Biochemist: The target is a PTS EIIA type-4 domain-containing protein from Erysipelotrichaceae, possibly just one domain of it.

Target sequence: MIGIIITGHGRFASGMKSALEVIAGECENVKTVDFEQGCSVQHFEEKMRETIERQHAVFGQVIICADLVGGTPFKSSVLLTLKNSNVQVAGGTNLGLLLEVQAGAKTGSDAQHVLQNALEMCAGSMTLFKKKKQ

Starting nanobody, numbered sequentially along the chain: QVQLVQSGGGLVQAGGSLRLSCAASVRLSLILFIGWYRQAPGKQRELVADIAGDGMKEYADSGKGRFTISRDNAKNTVYLQMNRLKPEDTAVYYCHALYNIEEVDEAWGQGTQVTVSS

Modelled complex:
Amino acid sequence: MIGIIITGHGRFASGMKSALEVIAGECENVKTVDFEQGCSVQHFEEKMRETIERQHAVFGQVIICADLVGGTPFKSSVLLTLKNSNVQVAGGTNLGLLLEVQAGAKTGSDAQHVLQNALEMCAGSMTLFKKKKQ
Amino acid sequence: QVQLVQSGGGLVQAGGSLRLSCAASVRLSLILFIGWYRQAPGKQRELVADIAGDGMKEYADSGKGRFTISRDNAKNTVYLQMNRLKPEDTAVYYCHALYNIEEVDEAWGQGTQVTVSS
Repeated sequence: MIGIIITGHGRFASGMKSALEVIAGECENVKTVDFEQGCSVQHFEEKMRETIERQHAVFGQVIICADLVGGTPFKSSVLLTLKNSNVQVAGGTNLGLLLEVQAGAKTGSDAQHVLQNALEMCAGSMTLFKKKKQ
Repeated sequence: QVQLVQSGGGLVQAGGSLRLSCAASVRLSLILFIGWYRQAPGKQRELVADIAGDGMKEYADSGKGRFTISRDNAKNTVYLQMNRLKPEDTAVYYCHALYNIEEVDEAWGQGTQVTVSS
């Protein structure tokens, strides 16, 4: 089983875990770190480091799913894990990605493989429903 | 591999302004995040400002409203405009880049002293 950390601006992480658990049931391997208004980057990084260390100690392999590639949650996650190949980081997270990552994490043992497969499964999942001309 | 060459800095009176520059040895499109950290004597290095590849900017509270980060993609250069400087802004300022060329790695500039006298 692979540990999962969801992180993002505001309550992205806690809100996404809430949505994930409605669909997939209770996820004991999923932790969240919110980057809320008024939180310093230093304080956020301390919380993120603690969470990474705990998940890594329990599971050995960790996947971090951040909201945006251009934000502090992603940047801090990459910097904190730059030299640790047992921790993989994704940005641009949506609920579909989290469902694929959780499904793979329950039975998988290689975070990179699970995350890469989940990203491939979610490619092109966003769409516009085209309506007929009137 | 990525080289960051800083310029600017120096001595300025309180209330004054300085502009720091950081030139990268690669196109900024290859850099995920670039910006500045600072370190005052006896303190930990702290984020001042950065800009992501998509243009998203973040500022530490200490400089918010006084500091502006910007980039010039044609010159592979990032700027930090520091206005209304205070003695508390005295520190060594370091340019930092997080990049993903063949693998994810980071680079630091050489550092530049900013000294704000009262």

Structural biologist: Every structure and binding outcome here is computed, and none is measured.

Biochemist: How does the first candidate, M56P/L98I/V104I, fare?

Structural biologist: It ranks lower than the starting nanobody, which remains the parent sequence. In the parent, Met56 of CDR2 lies over the target's loop residues Gly70 and Gly71. In CDR3, Leu98 meets target Val78 and Leu79, and Val104 meets target Leu82. The candidate cannot be placed reliably. Proline restricts the backbone and isoleucine branches close to it, so any of the mutations might spoil the fit.

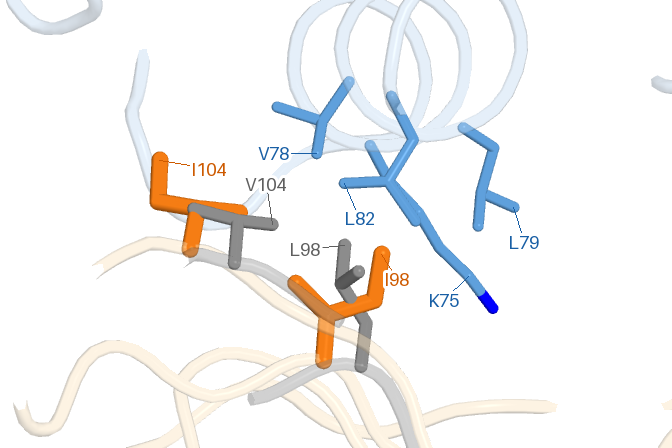
L98I and V104I beside target Val78, Leu79 and Leu82, with old side chains in gray, new ones in orange and target residues in blue. Each close-up shows one of several predicted models, with close polar atoms joined by dashes; some don't hold up in repeat predictions, and the text doesn't count them.

Biochemist: What about E106R, in CDR3?

Structural biologist: Predicted affinity is lower, so the parent stays. Glu106 only grazes target Leu79 and Leu82, yet with arginine there is no dependable binding arrangement. Target Lys75 is nearby, so reversing the charge may be unfavorable, though the contacts don't establish that.

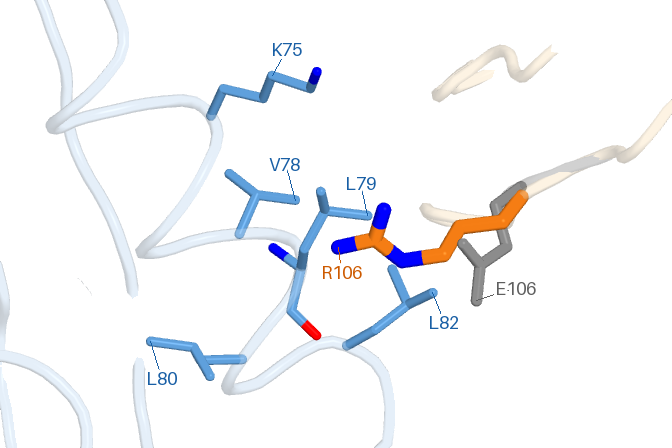
E106R laid onto the parent's pose, near target Lys75, Leu79 and Leu82.

Biochemist: And N100D, in the same loop?

Structural biologist: That ranks higher and becomes the parent sequence. It adds a negative charge with little change in shape. Neither Asn100 nor Asp100 touches the target consistently, so the contacts leave the gain unexplained.

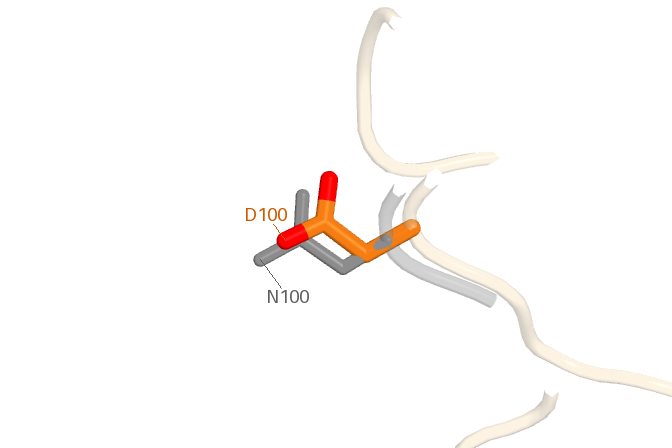
N100D, with no target residue close enough to draw.

Biochemist: What does D54F do in CDR2?

Structural biologist: It lowers predicted affinity and is dropped. Asp54 just brushes target Gly70, whereas phenylalanine rests against target Val69. Meanwhile the binder's Phe33 and Glu58 lose touch with target Gly71, and Glu58 loses its hydrogen bond to the backbone of target Thr72. The bulky ring seems to make its own contact at the expense of others.

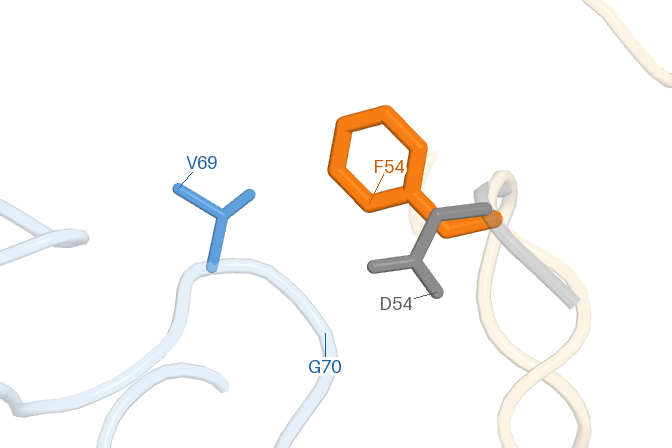
D54F beside target Val69 and Gly70.

Biochemist: How does L98D compare?

Structural biologist: It ranks far lower, and we keep leucine. Leu98 covers Val78 and Leu79 on a target helix, while the aspartate version has no trustworthy placement. Burying a charge against those hydrocarbon side chains would mean stripping away its water with little in return, which probably explains the drop.

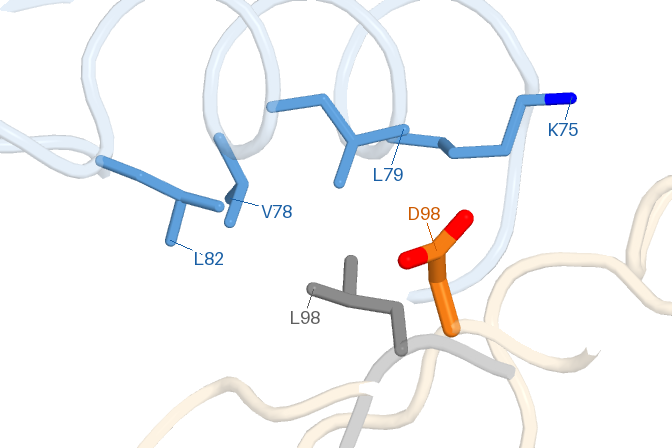
L98D beside target Lys75, Val78, Leu79 and Leu82.

Biochemist: Where does G53N, in CDR2, land?

Structural biologist: It ranks higher, giving us a new parent sequence. Neither glycine nor asparagine engages the target steadily. Elsewhere, the binder's Glu106 settles against target Leu79, and its Asp50 loses some packing with target Lys75. Asparagine may alter the loop's preferred shape, but these small shifts offer no clear cause.

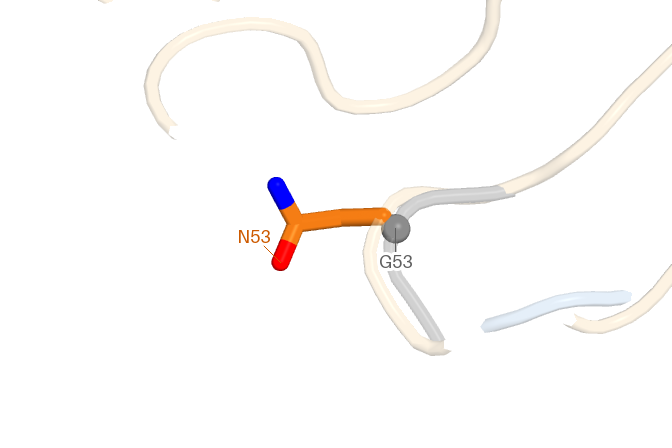
G53N, with no target residue within drawing range.

Biochemist: What happens with D105Y, in CDR3?

Structural biologist: Predicted affinity comes out lower, so Asp105 stays. The aspartate skims target Leu82, and tyrosine finds no lasting contact at all. In this parent, the large ring appears to have no surface to rest on.

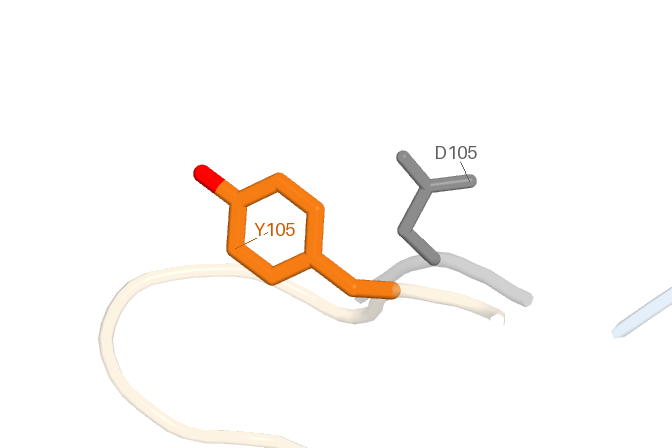
D105Y, with no target residue near enough to show.

Biochemist: And the CDR3 combination D100E/E102D/E106K?

Structural biologist: This candidate ranks lower and is set aside. Binder positions 100 and 102 stay clear of the target, Lys106 lacks the contact that Glu106 has with target Leu79, and the nanobody binds in a different orientation. The charge reversal echoes E106R and is a reasonable suspect, although the other mutations could contribute.

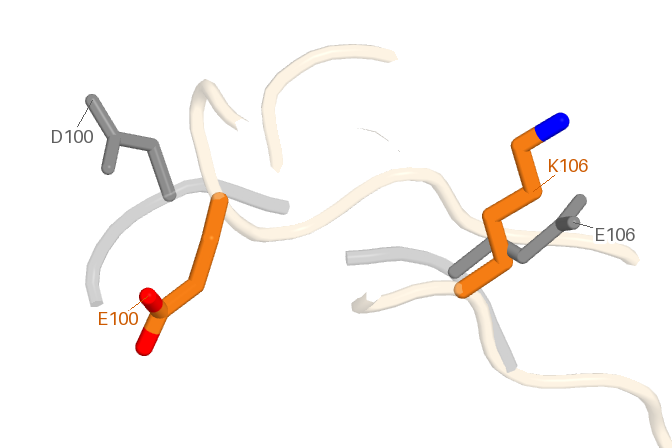
E106K and D100E, with the old binder laid onto the new pose and no target residue close enough to draw.

Biochemist: What comes of D54G/E58F/L98M?

Structural biologist: Predicted affinity is higher, and all three mutations enter the parent sequence. In CDR2, Glu58 hydrogen-bonds to target His9 and Thr72 and lies against Gly71. Phe58 instead nestles against target Phe35 and Val41, a hydrophobic surface well suited to a ring. Met98 keeps leucine's contacts with target Val78 and Leu79, while Gly54 gives up a faint touch on target Gly70. The binder's Met56 and His96 also let go of target Gly71 and Leu79, respectively. The new aromatic packing is a plausible source of the gain, but no mutation is isolated.

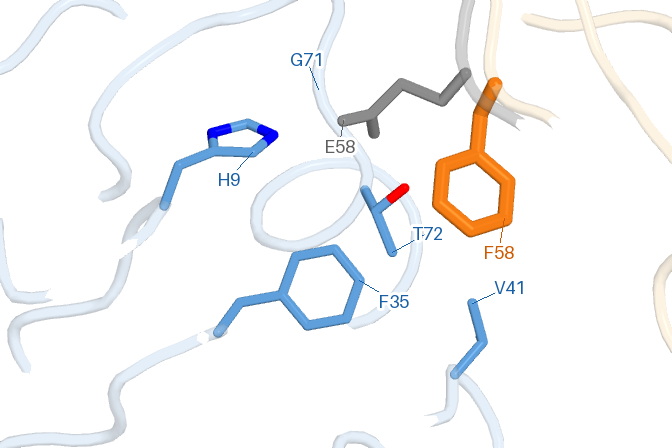
E58F among target His9, Phe35, Val41, Gly71 and Thr72.

Biochemist: How about K57T/E102D/D105Y?

Structural biologist: It ranks higher and takes over as the parent sequence. Position 57 in CDR2 and position 102 in CDR3 make no regular target contact before or after. Tyr105, however, now leans on target Leu82, which the aspartate does not hold, and the binder's Val104 withdraws from that leucine. Since D105Y alone ranks lower in an earlier parent, the surrounding mutations may determine whether the ring can reach it.

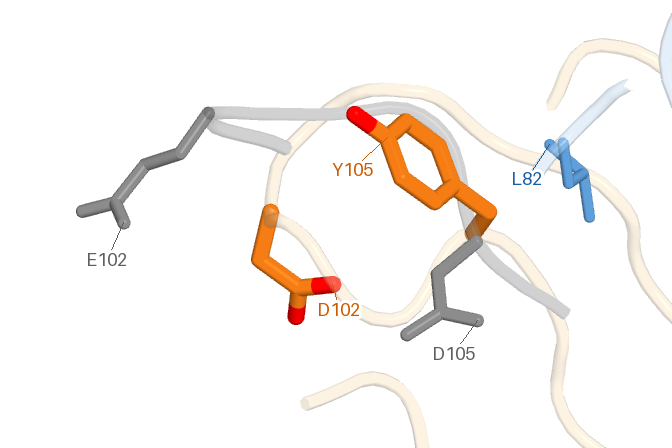
D105Y and E102D, shown with target Leu82.

Biochemist: What is the effect of Y105G?

Structural biologist: Predicted affinity is lower, so tyrosine is retained. Glycine has no side chain to offer target Leu82, and the binder's Val104 resumes that contact. This single mutation suggests that Tyr105 contributes in the current parent, perhaps by covering the leucine better than valine does. Glycine may also loosen the loop.

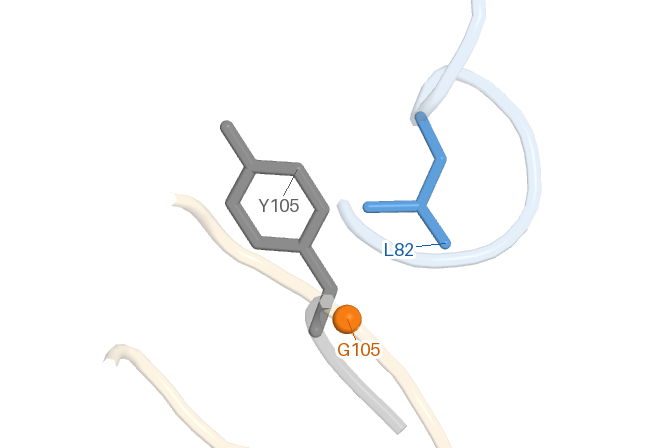
Y105G next to target Leu82.

Biochemist: Where does N53P/F58E/E106Q stand?

Structural biologist: It ranks far lower, leaving the parent unchanged. Pro53 stays away from the target like the asparagine, and Gln106 grazes target Leu79 and Leu82 like the glutamate. Glu58 still lies against target Phe35 and Val41 and adds a hydrogen bond to Thr72. The binder's Met98 gains target Phe74, but its Phe33 loses that residue and its Met56 loses target Leu68. A carboxylate probably suits the hydrophobic patch less than a ring does, though the proline or the lost charge at 106 could also matter.

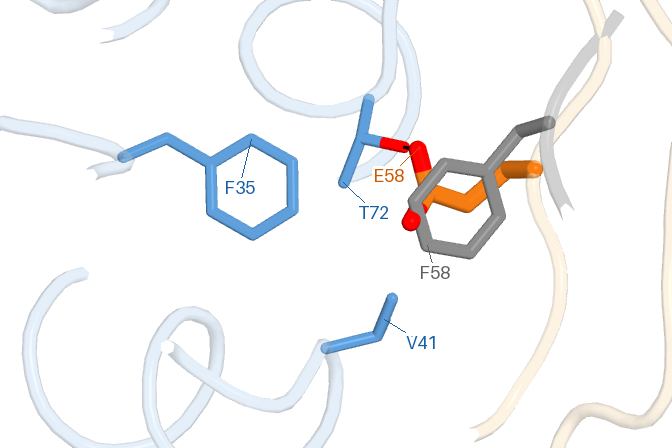
F58E beside target Phe35, Val41 and Thr72.

Biochemist: What about F33W, in CDR1?

Structural biologist: Predicted affinity is far lower, and Phe33 stays. Phenylalanine fits against target Gly70, Gly71, Phe74 and Lys75. Tryptophan leaves the glycines and reaches Val78 and Leu79, and the whole nanobody shifts. Its Met98 gains target Leu82 but loses Lys75, its framework Tyr37 loses a hydrogen bond to that lysine, and its Phe58 parts from target Phe35. The larger ring seems too big for this site, moving the other side chains out of position.

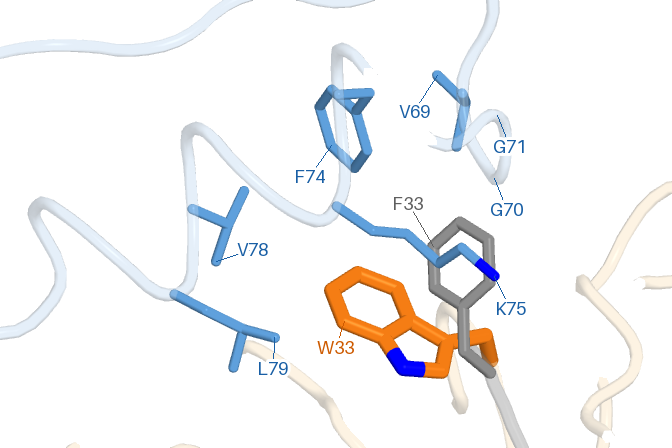
F33W with target Gly70, Gly71, Phe74, Lys75, Val78 and Leu79.

Biochemist: How does F58H/M98A/Y105F do?

Structural biologist: It ranks far lower and is discarded. In the parent, Phe58 meets target Phe35 and Val41, Met98 spans target Lys75, Val78 and Leu79, and Tyr105 covers target Leu82. The candidate has no convincing docked position. Histidine is more polar than phenylalanine, alanine is much shorter than methionine, and Phe105 lacks tyrosine's hydroxyl. Lost hydrophobic packing at 58 and 98 is a likely cause, but the effects can't be separated.

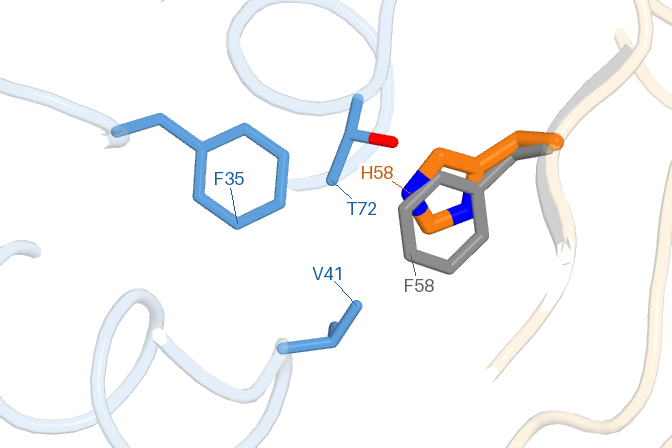
F58H laid onto the parent's pose, near target Phe35, Val41 and Thr72.

Biochemist: And F58E/M98L/Y105D, which restores the starting residues at those positions?

Structural biologist: Its predicted affinity is far lower, so the parent holds. Glu58 trades target Phe35 and Val41 for hydrogen bonds to His9 and Thr72. Leu98 keeps target Val78 and Leu79 but misses Lys75, and Asp105 only skims target Leu82. The binder's Leu47, Met56 and His96 regain target Val41, Gly71 and Leu79, respectively, without making up the difference. As a group, then, Phe58, Met98 and Tyr105 appear to be worth more than the restored contacts.

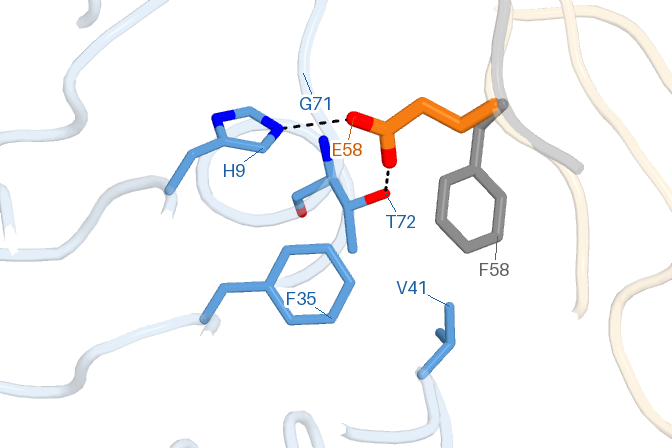
F58E among target His9, Phe35, Val41, Gly71 and Thr72.

Biochemist: What does A52N do in CDR2?

Structural biologist: That ranks lower, and alanine is kept. Ala52 sits against target Gly70. Asparagine preserves the contact and adds a hydrogen bond to the glycine's backbone, but the binder's Phe33 loses target Phe74 and its Met56 loses target Leu68. The larger side chain may push its neighbors away, costing more than the hydrogen bond returns.

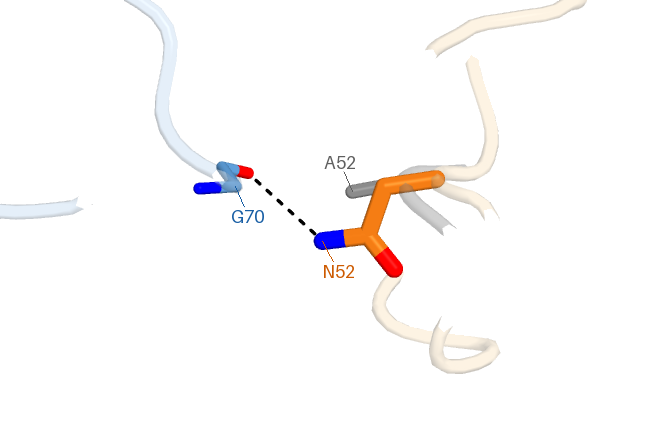
A52N against target Gly70.

Biochemist: Which design is best overall?

Structural biologist: The current parent, carrying G53N/D54G/K57T/E58F/L98M/N100D/E102D/D105Y. It ranks far higher than the starting nanobody, and its interface is predicted with confidence.

Final sequence: QVQLVQSGGGLVQAGGSLRLSCAASVRLSLILFIGWYRQAPGKQRELVADIANGGMTFYADSGKGRFTISRDNAKNTVYLQMNRLKPEDTAVYYCHAMYDIDEVYEAWGQGTQVTVSS

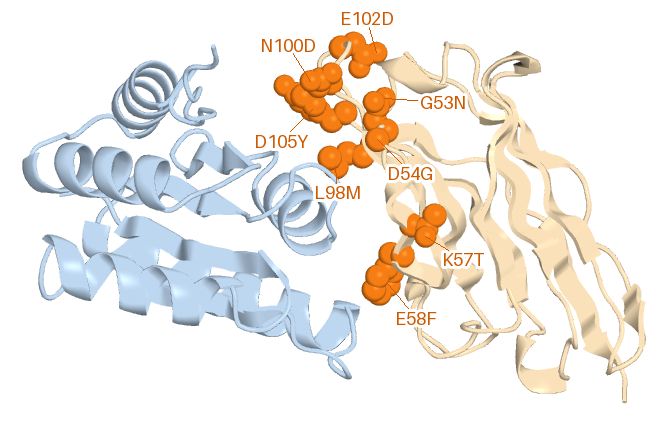
The whole final complex, with the target in pale blue, the binder in pale orange and side chains that differ from the start as orange spheres.

Biochemist: So what does this target want from a binder?

Structural biologist: The predictions favor well-fitted hydrophobic side chains around a polar anchor. That anchor is target Lys75, which forms a salt bridge with the binder's Asp50 and a hydrogen bond with its Tyr37. The binder's framework Gln44 also hydrogen-bonds to target Gln42. None of those binder residues is mutated here, so their importance is inferred from the structure.

At binder position 33, the predictions prefer phenylalanine to tryptophan against target Gly70, Gly71, Phe74 and Lys75. A small Ala52 suits target Gly70, with Met56 alongside reaching target Leu68. The best combination puts a nonpolar ring at 58 against target Phe35 and Val41, a long hydrophobic side chain at 98 across target Val78 and Leu79, and tyrosine at 105 on target Leu82, provided the surrounding sequence lets it reach. Asn53 and Asp100 are also favored, for reasons the contacts don't reveal.

The predictions argue against extra bulk at binder positions 33, 52 and 54, aspartate at 98, and a positive charge at 106. They also disfavor gaining a hydrogen bond or a new contact at the cost of the surrounding packing.